# Fitting an antibody to phenylacetate-coenzyme A ligase

A surface that mixes charged side chains, small hydrophobic patches and exposed backbone poses an awkward chemical problem. A binder has to cover the greasy parts while offering hydrogen bonds to the polar groups it takes away from water. The site here, formed by helices, strands and loops of phenylacetate-coenzyme A ligase from Clostridiales bacterium, is such a surface, and the binder is an antibody Fv.

Target sequence: MDKVKGRSDDMLKIRGVNVFPSQIESVIVGNDKIGGHYQLVVRREGFADTLEVKVELVDAKILESFQDIEKLKKDLQHNLETVLGIQCKITILEPKTLERFVGKAQRIVDLRSK

Starting antibody: VH: QVQLQESGPGLVAPSQSLSITCTVSGFELTDQVYNWVRQPPGKGLEWLGMIYSDGDPDYNSALKSRLSISKDNSKSQVFLKMNSLHTDDTARYYCARLTFSSKSYWGQGTTLTVSS VL: DIVLTQSPASLSASVGETVTITCRASGNKHVYVAWYQQKQGKSPQLLVYSTDELKDGVPSRFSGSGSGTQYSLKINSLQPEDFGSYYCQHAFVGPITFGGGTKLEIK

The two are predicted to dock like this:
């Protein structure tokens, strides 16, 4: 009997690496400056796929400090790279900017086949 | 195909420094994360540190004062330096991509013996 | 830092037996683990990632499971090629850590 691999219906394959939204969620919920809403955008750029992770601040007041935003972005980038093993691009948004989705698959915008 | 190949001095005297180079082929270095792991003879794996895609390192806290990790993207190389060697630093040293995702790549490792 | 306590440290079993190796994370938070096999004289090889996802090409007799602080690697119907050392690995936020390892010897 062949076993079905993992949760392929939630999975992204990026540069040969299987990326699950739950891996990204774990980093997001571990950061108290970031809300739980996120969007993943996957693109083919030249010869490589890219992953962008869009997140919302819990408090727009954080935008008043350039240093705080740069540290947050670097911290998220490093933490995601530790979990995923690949580079991703972080986009930090004001609260309530992203559309609210019910399912994890609806949070994925895959532009590689368009 | 991704390949990782470590090269180092083999034998070093106590109190001196170690330099090991990991040469990476099969993809660009700039968008990947690399780790250094060592294994003393007959013992388990010990993570030494990593280098992020942006070139910033992170280290095992117990060894941080003696470690330096850097890279040269133009040569597809990652470097490990360790100062003030002791005999218990004798181990096989690996460079690796470690991940909670489907791919993991390890070099064959290079052996360091610290002895008078 | 997260400490991974792996047990047993060594294990002897016969071909055809089923064995389970465990890995317990310190603290009380949910984590993700990977499992590696290392044969004597070789580099570690990934078996299971993201706790329960089997790497392509790994025999289906291997399986990972767990949640919270308790994680397991199960090997059904041991084969002669399964002897070696096994390590769990954690990297969530902060330093990567490995379990202490389990030597699996085939009788």
């Amino acid at each position: 009997m062949d076993k079905v691999k993992g949760r392929s219906d939630d999975m992204l394959k990026i540069r040969g690496v299987n990326v699950f939204p739950s891996q990204i969620e774990s980093v997001i919920v571990g950061n108290d400056k970031i809300g739980g809403h996120y969007q993943l955008v996957v693109r083919r750029e030249g010869f490589a796929d890219t992953l962008e992770v869009k997140v919302e601040l819990v408090d727009a007041k954080i935008l008043e400090s350039f240093q705080d935003i740069e540290k947050l972005k670097k911290d998220l980038q490093h933490n995601l790279e530790t979990v995923l093993g690949i580079q991703c691009k972080i986009t930090i948004l004001e609260p309530k900017t992203l559309e609210r989705f019910v399912g994890k698959a609806q949070r994925i915008v895959d532009l590689r086949s368009k | 195909q991704v390949q990782l190949q470590e090269s180092g001095p083999g034998l070093v005297a106590p109190s001196q420094s170690l330099s090991i180079t990991c040469t990476v082929s099969g993809f660009e270095l700039t968008d990947q994360v690399y780790n250094w792991v060592r294994q003393p003879p007959g013992k388990g794996l010990e993570w030494l540190g990593m280098i992020y895609s942006d070139g910033d390192p992170d280290y095992n806290s117990a060894l941080k004062s003696r470690l330096s990790i850097s890279k040269d993207n133009s040569k597809s190389q990652v470097f490990l330096k360790m100062n003030s060697l002791h005999t218990d630093d004798t181990a096989r040293y690996y460079c690796a991509r470690l991940t909670f995702s489907s791919k993991s790549y390890w070099g064959q490792g290079t052996t360091l013996t610290v002895s008078s | 830092d997260i400490v991974l306590t792996q047990s047993p440290a060594s294990l002897s079993a016969s071909v055809g037996e089923t064995v389970t190796i465990t890995c317990r994370a310190s603290g009380n938070k949910h984590v993700y683990v990977a499992w590696y096999q290392q044969k004597q004289g070789k580099s570690p090889q990934l078996l299971v990632y993201s706790t329960d996802e089997l790497k392509d090409g790994v025999p289906s007799r291997f399986s990972g499971s767990g949640s919270g602080t308790q994680y397991s690697l199960k090997i059904n119907s041991l084969q002669p090629e399964d002897f070696g050392s096994y390590y769990c690995q954690h990297a969530f936020v902060g330093p990567i850590t490995f379990g202490g390892g389990t030597k699996l010897e085939i009788k």

Every structure and outcome here is a computed prediction, with no binding measured. Numbering runs sequentially along each chain. Antibody residues are marked heavy or light, and all others belong to the target. Each design is built on and compared with the baseline, the best design up to that point.

## Heavy R97N

Problem: What happens when the arginine at the base of CDR-H3 becomes a shorter, neutral asparagine?

Solution: Predicted binding is improved, and this design becomes the baseline. Heavy Arg97 only grazes target Val17, Gly85 and Ile86, and asparagine makes no lasting contact. Heavy Thr99 now rests against Gly85, while heavy Asp31 loses its salt bridge to Arg15 and its backbone hydrogen bond with Gln87. These contacts do not readily explain the gain.

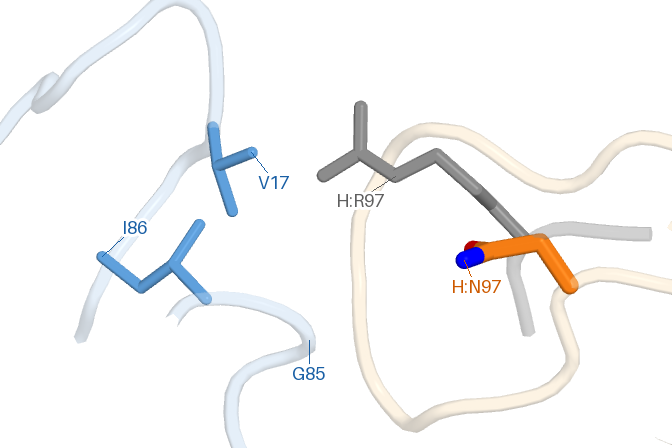
Heavy R97N, with the old side chain in gray, the new one in orange and target Val17, Gly85 and Ile86 in blue. In every panel, a dashed line is a polar contact in that particular model; the text counts only contacts that most of the models share.

## Light G94Q

Problem: Does it matter if this CDR-L3 glycine acquires a glutamine side chain?

Solution: Predicted binding is unchanged, so glycine stays. Light Gly94 has no consistent partner, whereas glutamine lies against target Thr82 and hydrogen-bonds to it. Heavy Asp31 and heavy Val33 also gain contacts, but light Val93 leaves Asn79. A new hydrogen bond may only repay the cost of taking an amide out of water.

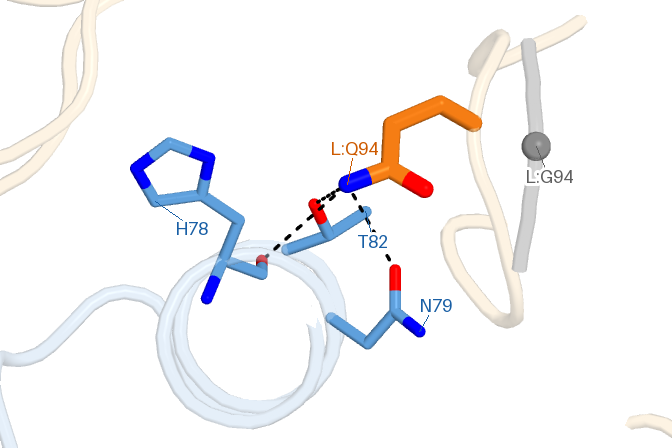
Light G94Q with target His78, Asn79 and Thr82.

## Light Y49Q

Problem: How does the antibody fare with glutamine in place of this framework tyrosine?

Solution: The swap reduces predicted binding and is dropped. Light Tyr49 hydrogen-bonds to target Asn18 and leans on Phe20, while glutamine merely brushes Phe20. Heavy Lys103 also loses touch with Gly16, and gains in CDR-H1 do not compensate. The ring probably supplies both a packing surface and a rigid support for its hydroxyl.

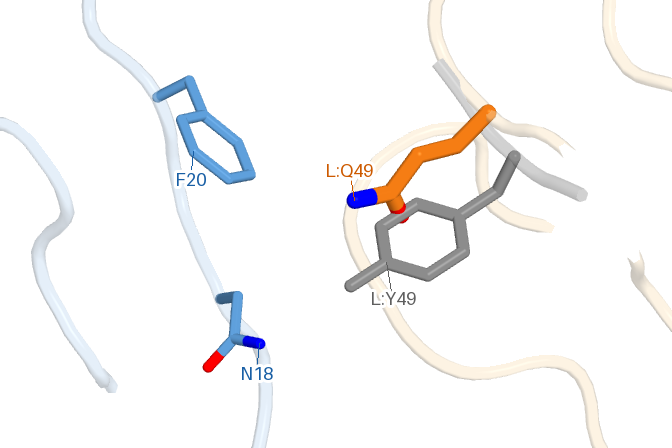
Light Y49Q beside target Asn18 and Phe20.

## Heavy F100Q

Problem: What follows from exchanging an aromatic ring in CDR-H3 for a polar amide?

Solution: Predicted binding is improved, and the swap is carried forward. Like phenylalanine, heavy Gln100 sits against target Val83 and shares a backbone hydrogen bond with it. Its backbone also bonds to Gln23, restoring a contact of the starting design. Heavy Asp31 regains its salt bridge to Arg15, and heavy Lys103 meets Val17. Since the hydrogen bonds at this position use the main chain, glutamine may help by letting the loop settle better.

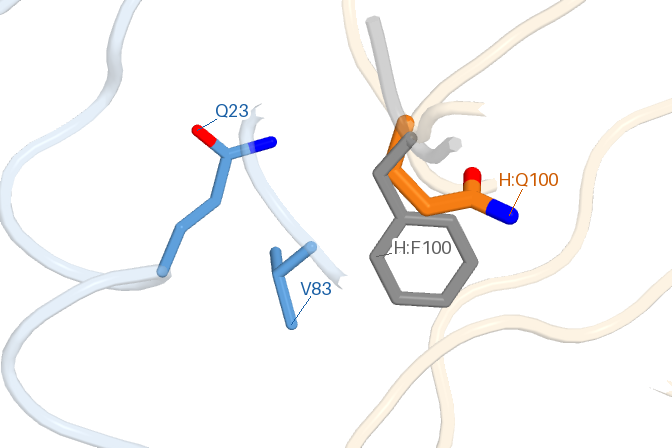
Heavy F100Q with target Gln23 and Val83.

## Light F92W

Problem: What does enlarging this CDR-L3 phenylalanine to tryptophan do?

Solution: It leaves predicted binding unchanged, and the baseline stands. Light Phe92 contacts target Ser26 and Val83. Tryptophan hydrogen-bonds to the side chain and backbone of Ser26 and reaches Gly30, but gives up Val83, while heavy Ser101 loses Val17. The gains and losses appear to cancel.

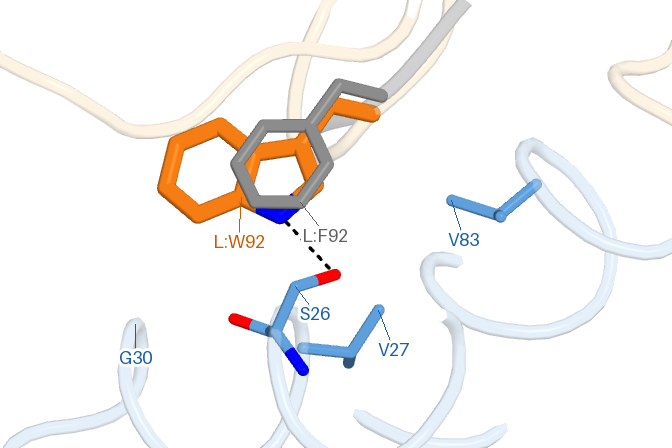
Light F92W among target Ser26, Val27, Gly30 and Val83.

## Heavy Q32Y and heavy N97R

Problem: What results when tyrosine enters CDR-H1 and arginine returns to CDR-H3 in the same design?

Solution: Together they improve predicted binding, and both enter the baseline. Heavy Gln32 only skims target Gly85 and Ile86, whereas tyrosine lies against Arg15 and Ile86 and hydrogen-bonds to the Arg15 backbone. Heavy Arg97 just reaches Val17, where asparagine has no stable contact.

Nearby, heavy Asp31 trades its salt bridge with Arg15 for a hydrogen bond from its own backbone. Heavy Val33 gains a backbone bond with Gly85 and heavy Met50 meets Thr82, though heavy Lys103 leaves Val17. The contacts suggest a role for the tyrosine, but neither swap is tested alone on this baseline, so the credit belongs to the pair.

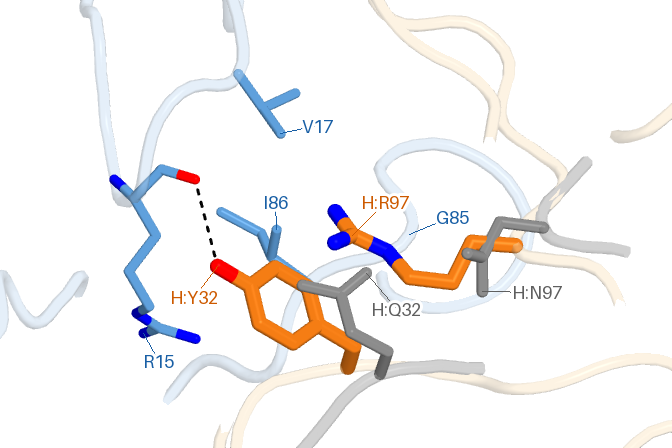
Heavy Q32Y and heavy N97R with target Arg15, Val17, Gly85 and Ile86.

## Light F92Y

Problem: Does adding a hydroxyl to the CDR-L3 phenylalanine make a difference?

Solution: Predicted binding is unchanged, and phenylalanine is retained. In this baseline light Phe92 touches target Ser26, Val27 and Val83. Tyrosine keeps Ser26 and Val27 and bonds to the Ser26 backbone, but loses Val83. As with tryptophan, a polar gain seems to offset a hydrophobic loss.

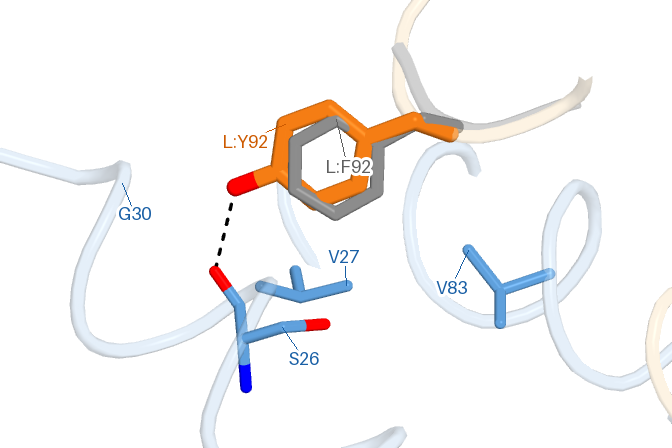
Light F92Y among target Ser26, Val27, Gly30 and Val83.

## Light I96Q

Problem: What if a hydrophobic isoleucine in CDR-L3 becomes glutamine?

Solution: Predicted binding stays about the same, and the swap is not kept. Either side chain rests on target Thr82, which suggests that this contact does not require a purely hydrophobic partner. Heavy Asp31 loses its backbone bond to Arg15, and heavy Met50 and heavy Gln100 lose some packing, without an evident penalty.

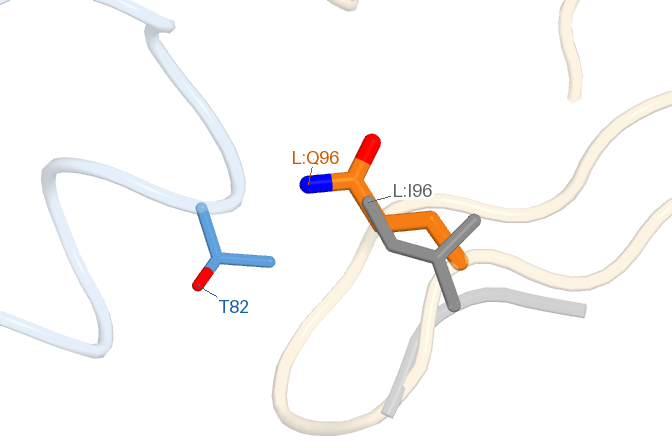
Light I96Q next to target Thr82.

## Light S50Y

Problem: How does a bulky tyrosine compare with the small serine in CDR-L2?

Solution: Predicted binding is unchanged, so serine remains. Light Ser50 hardly reaches target Gln23. Tyrosine spreads over Lys3, Phe20 and Gln23, with hydrogen bonds to Lys3, Ser22 and Gln23, and heavy Asp31 recovers its salt bridge. However, light Tyr32 loses its bond to Ser22, and heavy Gln100 its packing with Val83. The new contacts may partly displace existing ones.

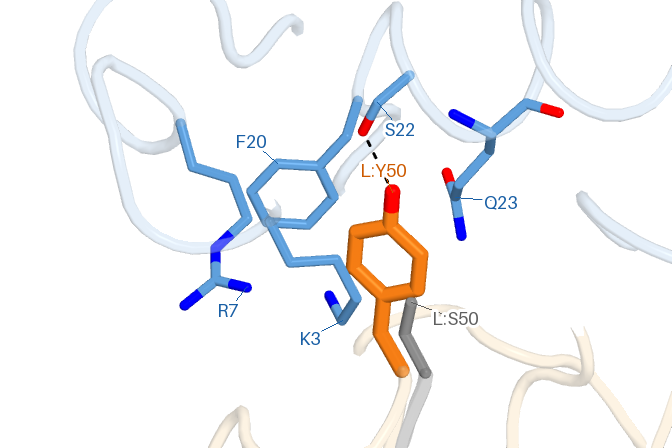
Light S50Y with target Lys3, Arg7, Phe20, Ser22 and Gln23.

## Light G94T

Problem: What does a short, branched threonine do in place of the CDR-L3 glycine?

Solution: The design is set aside with predicted binding unchanged. Both residues make only glancing contact with target Thr82. Light Ser50 gains a hydrogen bond to Arg7, while other residues lose contacts with Ser22, Val27 and Val83. Neither side chain tried here offers an advantage over glycine.

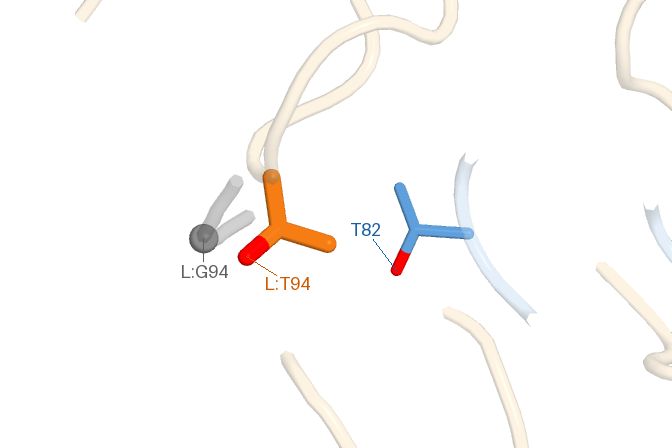
Light G94T near target Thr82.

## Heavy Y52S and light Y32F

Problem: What happens when a CDR-H2 tyrosine becomes serine and a CDR-L1 tyrosine becomes phenylalanine?

Solution: Predicted binding is greatly reduced, and both swaps are discarded. In the baseline, heavy Tyr52 lies against target His78 and Glu81. Light Tyr32 covers Gln23, Ser26 and Val83, and hydrogen-bonds to Ser26 and the Ser22 backbone. The altered antibody cannot be placed reliably on the target, so its contacts are unknown. Removing the heavy-chain ring, the light-chain hydroxyl or both could be responsible.

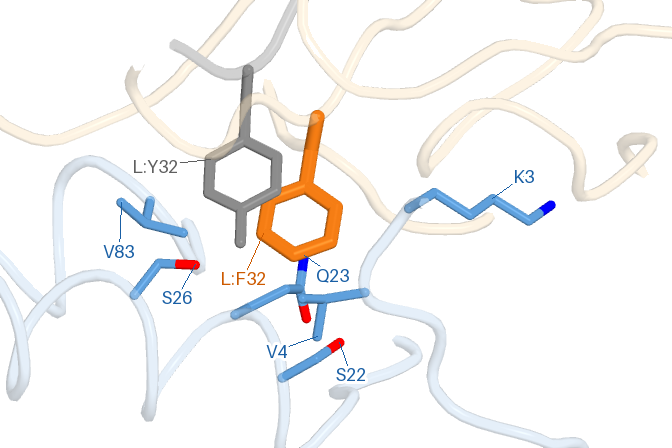
Light Y32F with target Lys3, Val4, Ser22, Gln23, Ser26 and Val83.

## Heavy S53L

Problem: What is the effect of leucine in place of this CDR-H2 serine?

Solution: Predicted binding is sharply reduced, so serine stays. Heavy Ser53 hydrogen-bonds to target Glu81 through both its backbone and its hydroxyl, and touches Gln87. Leucine keeps the backbone bond and the Gln87 contact, but sets hydrocarbon against Glu81. Heavy Asp31 gains a salt bridge to Arg15 while losing its packing there and its backbone bonds to Arg15 and Gln87. Leucine probably deprives a carboxylate of a partner and crowds the neighbouring loop.

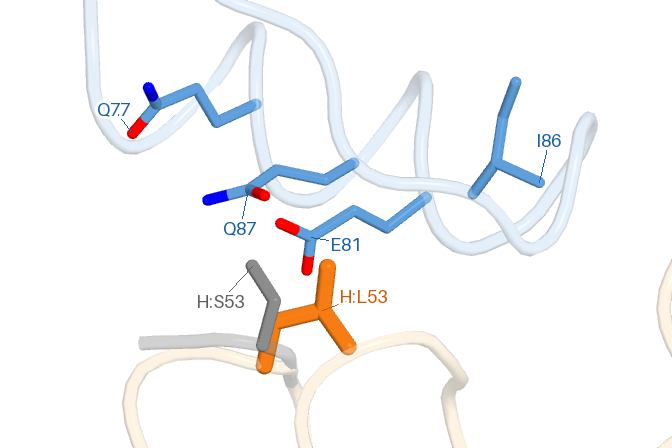
Heavy S53L among target Gln77, Glu81, Ile86 and Gln87.

## Heavy V33T

Problem: Threonine has nearly the shape of valine, with a hydroxyl for one methyl. How does it fare in CDR-H1?

Solution: It reduces predicted binding and is not adopted. Both residues contact target Glu81, but threonine lacks the backbone hydrogen bond with Gly85, and heavy Met50 parts from Thr82. The nonpolar valine may seat the loop so that its backbone can reach the target.

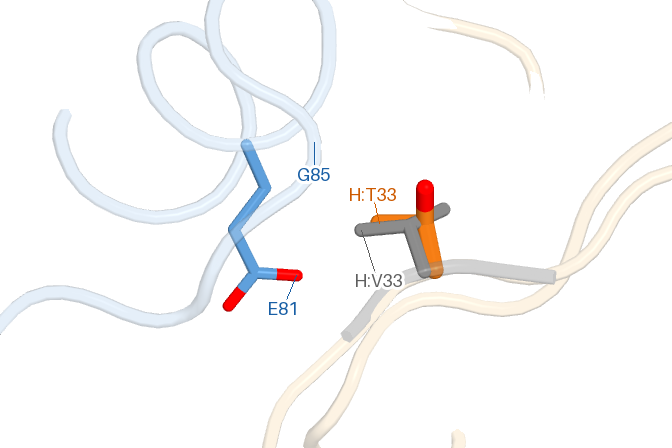
Heavy V33T with target Glu81 and Gly85.

## Light Y32L

Problem: What comes of replacing the CDR-L1 tyrosine with an aliphatic leucine?

Solution: Predicted binding is reduced, and the baseline holds. Leucine retains only the contact with target Gln23, giving up tyrosine's hydrogen bonds to Ser22 and Ser26 and its packing with Ser26 and Val83. Light Ala91 picks up Thr82, but heavy Tyr32 and heavy Tyr52 lose packing with Arg15 and Glu81, respectively. Hydrophobic bulk alone seems insufficient on this polar stretch of helix.

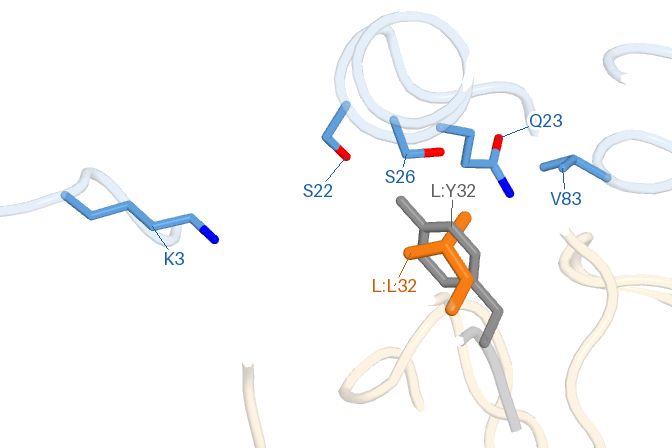
Light Y32L with target Lys3, Ser22, Gln23, Ser26 and Val83.

## Light Y32H

Problem: How does histidine, a smaller polar ring, do at the same position?

Solution: Predicted binding is again reduced, and tyrosine is kept. Histidine preserves packing with target Gln23 and Ser26 and the hydrogen bond to Ser26, but misses Ser22 and Val83. Light Ala91 gains Thr82, while packing with Arg15 and Val27 is lost elsewhere. Taken with leucine, this suggests that the position needs tyrosine's reach as well as its polarity.

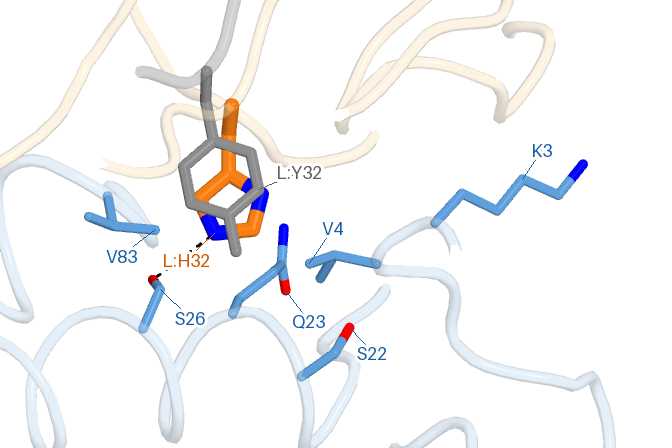
Light Y32H with target Lys3, Val4, Ser22, Gln23, Ser26 and Val83.

## Heavy Y52M

Problem: What if the CDR-H2 tyrosine gives way to a flexible methionine?

Solution: The swap reduces predicted binding and is left behind. Heavy Tyr52 spans target His78 and Glu81, whereas methionine touches only His78. Heavy Asp54 and heavy Asp56 both lose His78, although heavy Asp54 finds a salt bridge with Lys74 and heavy Asp58 bonds to His78. The ring probably helps organize this loop against the helix.

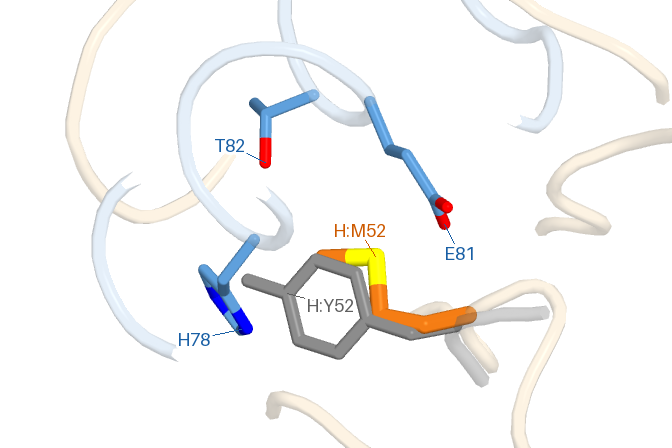
Heavy Y52M beside target His78, Glu81 and Thr82.

## Heavy S101V

Problem: How does the design respond when this CDR-H3 serine becomes valine?

Solution: Predicted binding is reduced, so serine remains. Heavy Ser101 touches target Val17 and hydrogen-bonds to the Leu84 backbone. Valine lies against both residues but has no hydroxyl to make that bond. Heavy Thr99 and light Tyr49 gain packing, and heavy Met50 loses it. Despite the hydrophobic neighbours, satisfying the target backbone appears to matter more here.

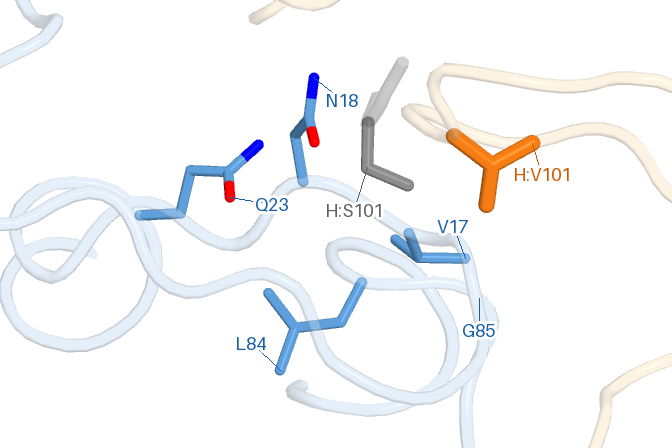
Heavy S101V among target Val17, Asn18, Gln23, Leu84 and Gly85.

## Light F92G

Problem: What happens with glycine in place of the CDR-L3 phenylalanine?

Solution: Predicted binding is reduced, and the swap is rejected. The ring's contacts with target Ser26, Val27 and Val83 give way to a faint touch on Thr82 and Val83. Light Ser50 gains a bond to Arg7, but light Tyr32 loses its bond to Ser26, and heavy Tyr52 and heavy Gln100 lose packing. Since tryptophan and tyrosine are tolerated, a ring probably serves to fill this space and support its neighbours.

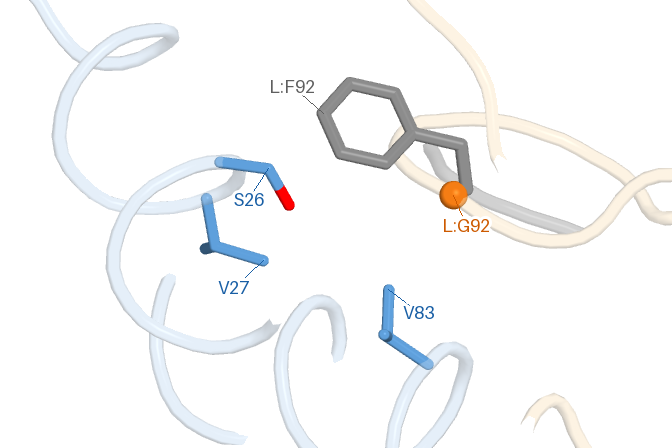
Light F92G with target Ser26, Val27 and Val83.

## The resulting antibody

The best design is the one produced by heavy Q32Y with heavy N97R. Because heavy position 97 returns to arginine, it differs from the start only by heavy Q32Y and heavy F100Q. Its predicted binding is greatly improved over the start, and its interface is modelled with confidence.

Its sequence: VH: QVQLQESGPGLVAPSQSLSITCTVSGFELTDYVYNWVRQPPGKGLEWLGMIYSDGDPDYNSALKSRLSISKDNSKSQVFLKMNSLHTDDTARYYCARLTQSSKSYWGQGTTLTVSS VL: DIVLTQSPASLSASVGETVTITCRASGNKHVYVAWYQQKQGKSPQLLVYSTDELKDGVPSRFSGSGSGTQYSLKINSLQPEDFGSYYCQHAFVGPITFGGGTKLEIK

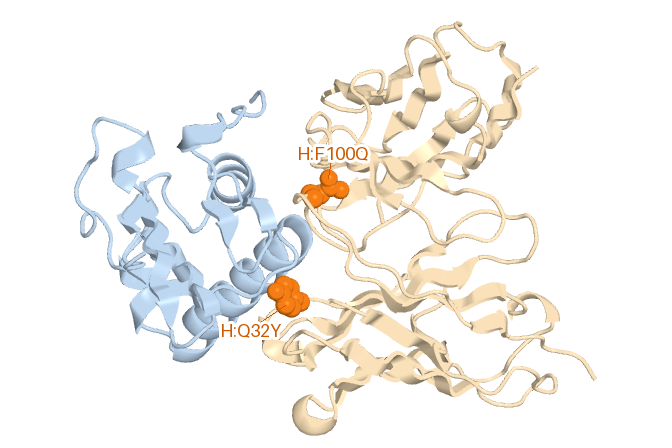
The whole complex, with the target in pale blue, the antibody in pale orange and the side chains that differ from the start as orange spheres.

## What this target wants from a binder

Along the target helix bearing His78 and Glu81, the predictions favor tyrosine at heavy 52, a small hydrogen-bonding serine at heavy 53 and nonpolar valine at heavy 33. Around Val83 and Leu84 they favor a CDR-H3 that bonds to exposed backbone, with glutamine over phenylalanine at heavy 100 and serine at heavy 101. Tyrosine at heavy 32 covers Arg15 and Ile86, though its support comes from a paired swap.

On the helix running from Ser22 to Val27, they favor tyrosine at light 32 and an aromatic ring at light 92, where phenylalanine, tyrosine and tryptophan do about equally well. Tyrosine is also preferred to glutamine at light 49, near Asn18 and Phe20. Light 50, 94 and 96 tolerate the swaps tried without benefiting, even when contacts are added.

The changes to avoid, by these predictions, are replacing the interface serines at heavy 53 and 101 with hydrophobic side chains, making heavy 33 polar, and shrinking or removing the rings at heavy 52 and light 32, 49 and 92.